The target was the anaerobic cobalt chelatase from Desulfatibacillum.

Target sequence: MNTPIILAAFGTSTRAMAAYDDIDAYYKKTFPGHDIHWAFTSRMVASKVRKKAGREVLHPYQVFDLLHQAGHEWAVLQSLHLTCGHEFYRLVDDAKTGPIRVSMGLPLLSSPEDCMEVAEIIEPLFQGPEDQAVVLVGHGTDHPAWSMYTAMASVLKKTYGEKAFVGVVEEGIPEQEDVVQEVRDKGFKRVLLAPFMLVSGVHFEEDLAGEEDSWKSAFEEQGLQVELHAQGLGQNPKVASLFTRHTMGALDMVQPS

Starting nanobody (VHH) sequence: QLQLVESGGGLVQPGGSLRLSCAASGFTFSVYVMAWVRQPHGKGLEYIATIHPNGRNIWYSDSVKGRFTISRDNAKNTLYLQMNSLKPEDTAMYYCARLQPNGFFLELDYKGQGTQVTVSS

All structures here were modeled, and every effect on binding is a prediction drawn from them, not a measurement.

## Round 1: His52 to Arg

Mutating the binder's His52 (numbered sequentially along the chain) to Arg was predicted to impair binding. The histidine had hydrogen-bonded to target Glu56 and rested against Gln62 and Leu66. Arginine can pair with glutamate, but this variant could not be placed reliably, suggesting that the longer side chain did not fit.

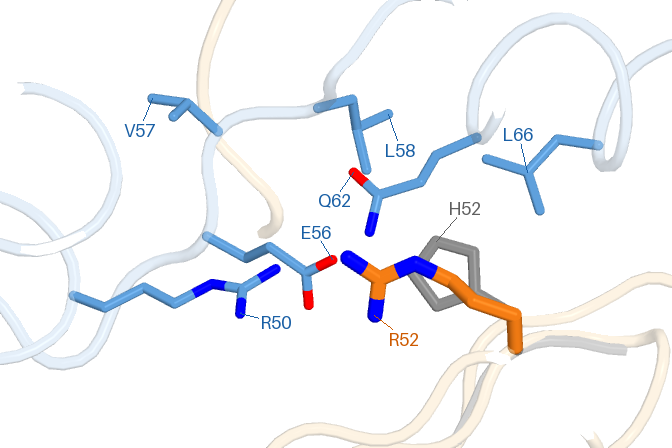
His52 (gray) to Arg (orange), overlaid on the parent pose, with target residues including Glu56, Gln62 and Leu66 in blue. Only one of the repeated predictions is pictured each time, with dashes for its possible hydrogen bonds; some don't hold up in repeat predictions, and the text doesn't count them.

## Round 2: Val33 to Glu

With binder Val33 changed to Glu, predicted affinity fell. Valine had made a nonpolar contact with Leu66 on a target helix, and the variant had no dependable binding mode. A charge beside that leucine probably cost too much to desolvate.

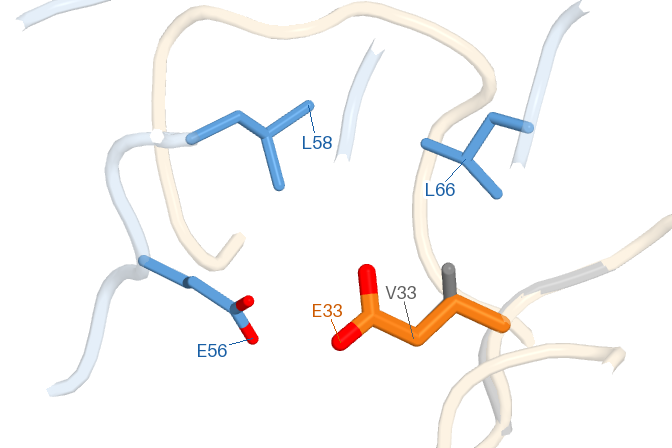
Val33 to Glu, overlaid on the parent pose, near target Glu56, Leu58 and Leu66.

## Round 3: Gly103 to Glu

The nanobody with Gly103 mutated to Glu was expected to be a weaker binder. Glycine had only grazed target Trp38, yet its replacement left the complex uncertain. The position may have needed glycine's small size or backbone freedom.

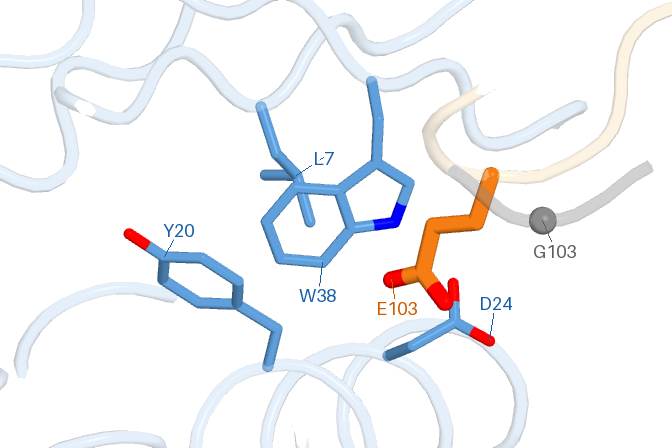
Gly103 to Glu, superimposed on the parent pose, near target Tyr20, Asp24 and Trp38.

## Round 4: Leu106 to Asn

Changing binder Leu106 to Asn lowered predicted affinity. Leucine had lain against target Glu56 and Leu58 while its backbone hydrogen-bonded to that of Glu56. No convincing arrangement emerged for asparagine, whose polar amide was presumably a poor substitute for hydrocarbon along this target loop.

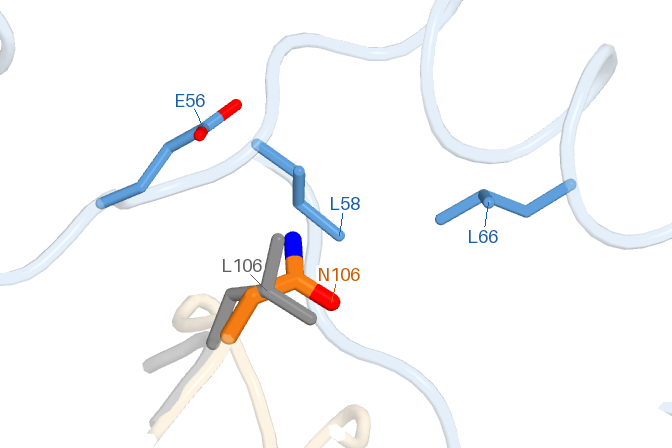
Leu106 to Asn, overlaid on the parent pose, beside target Glu56, Leu58 and Leu66.

## Round 5: Leu106 to Arg

At the same binder position, Leu106 to Arg was predicted to impair binding. Despite the opposite charge on target Glu56, leucine's contacts gave way to an unresolved interface. Together with asparagine, this pointed to a preference for a nonpolar side chain beside target Leu58.

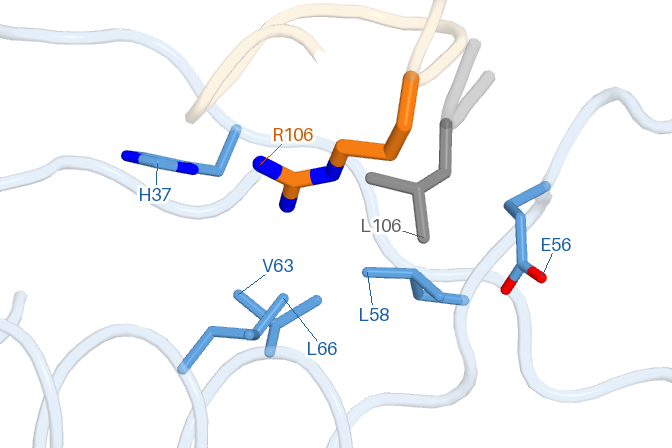
Leu106 to Arg, with target residues including Glu56, Leu58 and Val63.

## Round 6: Phe105 to Pro

Binder Phe105 was mutated to Pro, and predicted affinity fell. The ring had touched target Met17, Val49, Arg55 and Val57, whereas the variant could not be positioned with confidence. Proline removed that broad surface and may also have distorted the backbone next to binder Leu106.

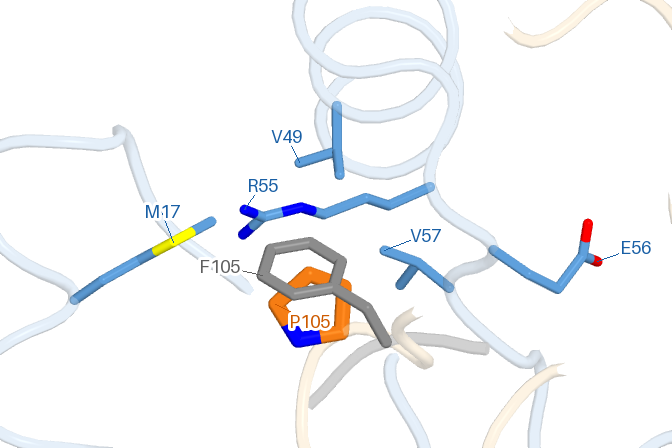
Phe105 to Pro, among target Met17, Val49, Arg55 and Val57.

## Round 7: Pro53 to Arg

Mutation of nanobody Pro53 to Arg was expected to give a weaker binder. Proline had sat against target Leu66 and Gln69; no trustworthy contacts could be assigned to arginine. A compact, rigid residue likely suited this helix face better than a long, charged one.

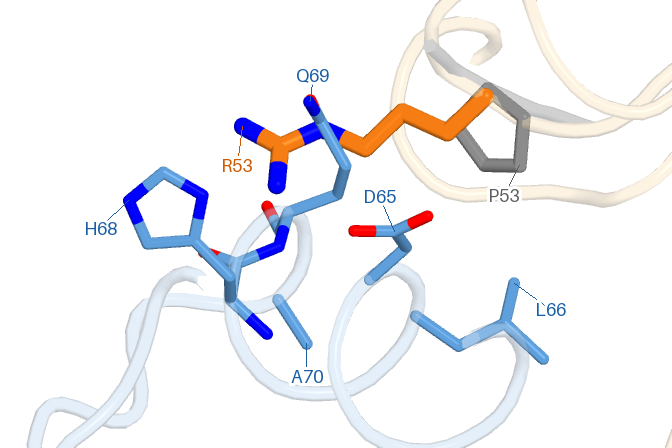
Pro53 to Arg, superimposed on the parent pose, near target Asp65, Leu66 and Gln69.

## Round 8: Val33 to Trp

Taking binder Val33 to Trp reduced predicted affinity, so the starting design remained the parent sequence. Valine's contact with target Leu66 was replaced by a poorly defined complex. Since glutamate had also scored below valine, the site seemed to need a residue both small and nonpolar.

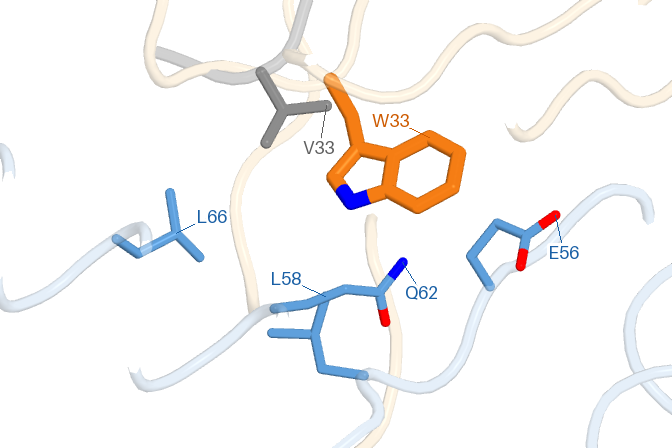
Val33 to Trp, beside target Glu56, Leu58, Gln62 and Leu66.

## Round 9: Phe105 to Tyr

When binder Phe105 became Tyr, predicted affinity rose, and the mutation entered the parent sequence. The ring kept its contacts with target Val49, Arg55 and Val57 but lost Met17, and binder Glu107 stopped packing against Arg55. These losses did not explain the gain, although a hydroxyl may have suited the partly polar surroundings.

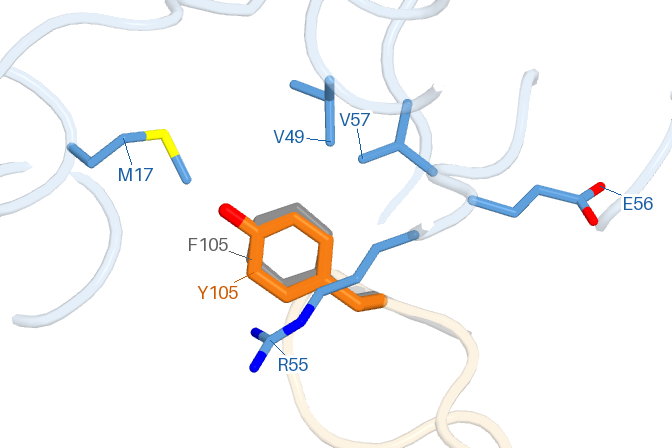
Phe105 to Tyr, among target Met17, Val49, Arg55 and Val57.

## Round 10: His52 to Glu

In the new parent sequence, His52 to Glu was predicted to impair binding severely. Histidine had hydrogen-bonded to target Glu56 and touched Gln62, and without it no reliable complex was obtained. Repulsion from Glu56 was a plausible contributor, but the earlier loss with arginine suggested that histidine's shape and hydrogen bonding mattered too.

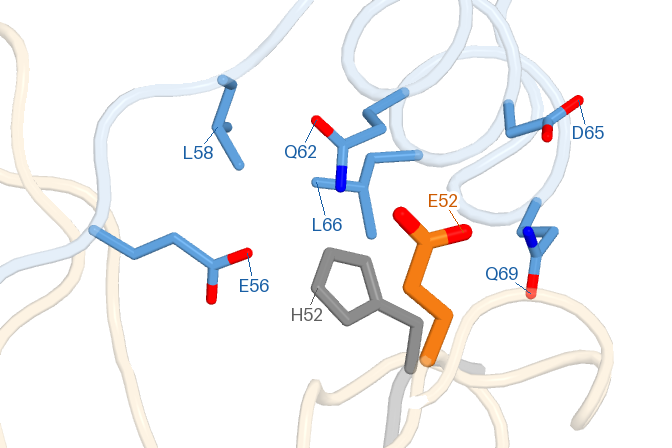
His52 to Glu, with target residues including Glu56, Gln62 and Asp65.

## Round 11: Trp59 to Pro

Mutating binder Trp59 to Pro made predicted affinity fall. Tryptophan had leaned on target Arg50, whereas proline only brushed Glu56. A new contact between binder Pro101 and target Leu58 apparently could not make up for losing an aromatic face, often a good partner for arginine.

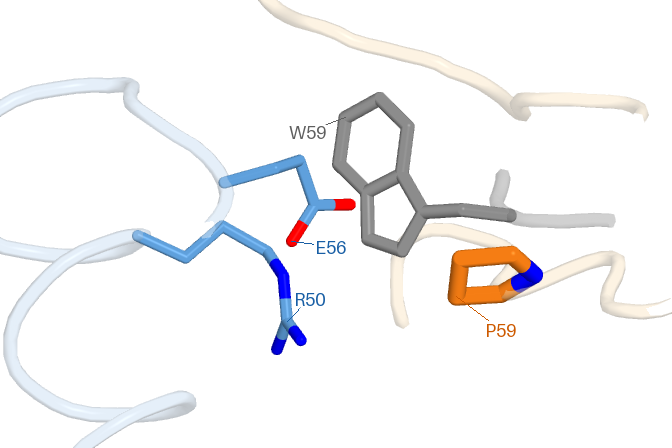
Trp59 to Pro, near target Arg50 and Glu56.

## Round 12: Asn57 to Asp

The binder mutation Asn57 to Asp was predicted to improve binding and was carried forward. Asparagine had hydrogen-bonded to target Asp65; aspartate instead bonded to Tyr61 and packed against it. Target Gln69 also exchanged its contact with binder Pro53 for one with Val31. The engagement of Tyr61 may have outweighed the like charge of nearby Asp65.

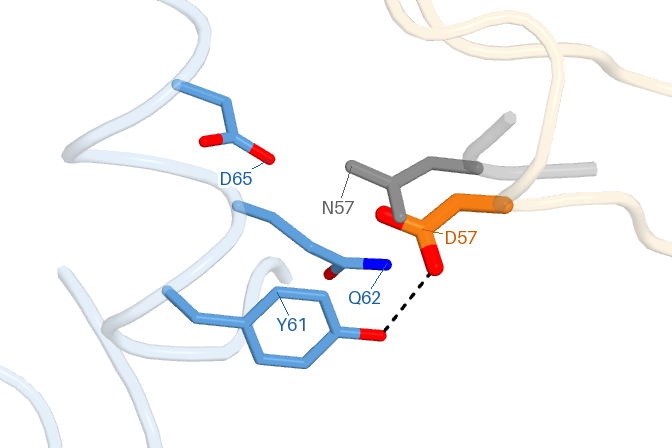
Asn57 to Asp, beside target Tyr61, Gln62 and Asp65.

## Round 13: Pro101 to Tyr

With Pro101 mutated to Tyr, the nanobody was expected to be a weaker binder. Proline had touched target Leu58; tyrosine also reached His37, Val63 and Leu66 and hydrogen-bonded to the Trp38 backbone. Binder Gly103 and Tyr105 gained hydrogen bonds to target Trp38 and Arg55, respectively.

However, binder Phe104 lost contact with target Asp21, and binder Glu107 lost its salt bridge to Arg55. Those losses, perhaps with that of proline's rigidity, seemed to count for more than the added contacts.

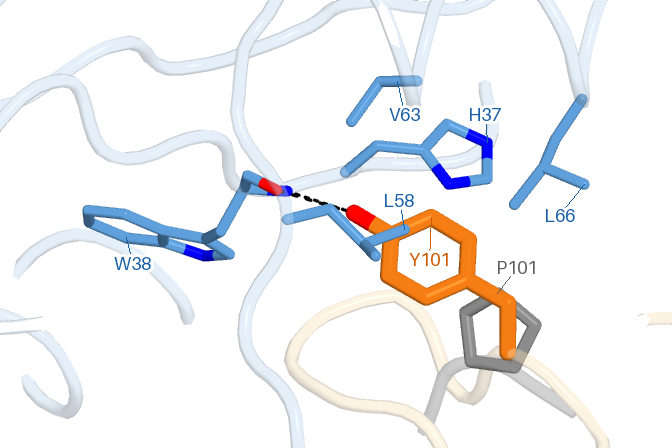
Pro101 to Tyr, among target His37, Trp38, Leu58, Val63 and Leu66.

## Round 14: Phe104 to Leu

Changing binder Phe104 to Leu raised predicted affinity, and this variant became the parent sequence. Both side chains met target Met17, Tyr20, Asp21, Trp38 and Phe40, so the contacts alone offered no explanation. The smaller, branched leucine may have settled more easily into this largely hydrophobic patch.

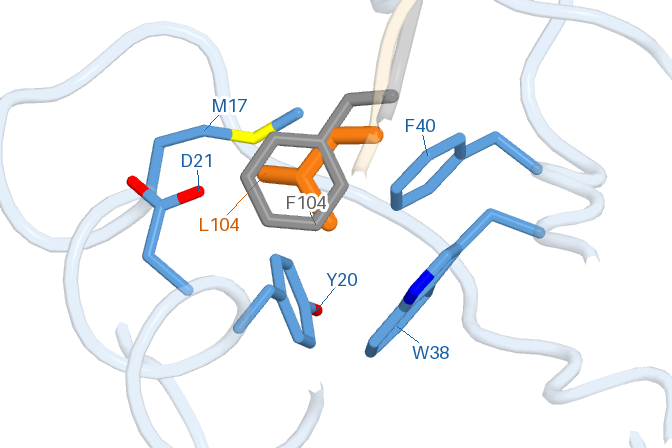
Phe104 to Leu, among target Met17, Tyr20, Asp21, Trp38 and Phe40.

## Round 15: Asp57 to Leu

On mutation of binder Asp57 to Leu, predicted affinity fell sharply, and aspartate was retained. Leucine removed the like charge near target Asp65, but gave up the hydrogen bond to Tyr61 and merely skimmed His59, Tyr61 and Gln62. Elsewhere, binder Tyr47 gained a contact with target Gly54. As asparagine and aspartate had each hydrogen-bonded to this target helix, a polar group appeared important here.

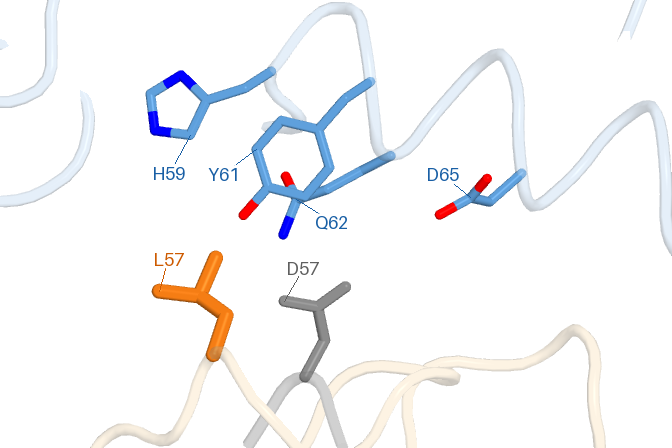
Asp57 to Leu, near target His59, Tyr61, Gln62 and Asp65.

## What the predictions favored

The best design combined Asn57 to Asp, Phe104 to Leu and Phe105 to Tyr. It had a confidently modeled interface and was expected to be a far stronger binder than the starting nanobody.

Final sequence: QLQLVESGGGLVQPGGSLRLSCAASGFTFSVYVMAWVRQPHGKGLEYIATIHPNGRDIWYSDSVKGRFTISRDNAKNTLYLQMNSLKPEDTAMYYCARLQPNGLYLELDYKGQGTQVTVSS

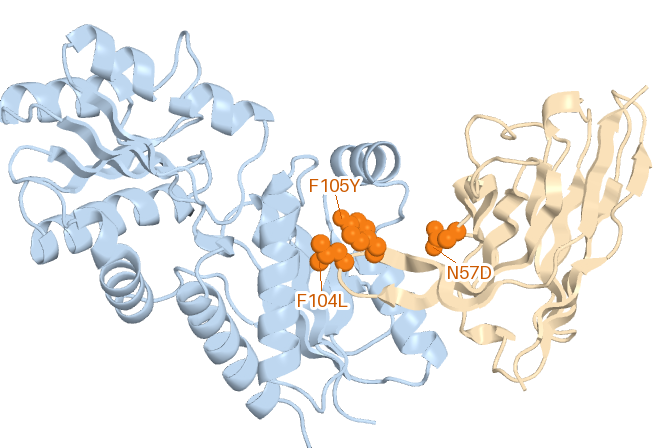
The final complex, with the target in pale blue, the binder in pale orange, and binder Asp57, Leu104 and Tyr105 as orange spheres.

The predictions favored a binder that placed Leu104 in the hydrophobic patch around target Tyr20, Trp38 and Phe40, followed by an aromatic ring, preferably Tyr105, against target Val49, Arg55 and Val57. Beside these, the binder's nonpolar Leu106 paired its backbone with target Glu56, and binder Glu107 formed a salt bridge with target Arg55.

Along the target helix bearing Leu66, compact Val33 and Pro53 were the preferred binder residues, together with a short hydrogen-bonding side chain, best Asp57, facing target Tyr61. Binder His52 supplied a hydrogen bond to target Glu56, and binder Trp59 an aromatic surface for target Arg50.

In the binder, the models argued against charge or bulk at 33, arginine at 53, arginine or glutamate at 52, glutamate at 103, polar residues at 106, proline at 59 or 105, and leucine at 57. They also disfavored tyrosine at 101, where more contacts did not mean higher predicted affinity.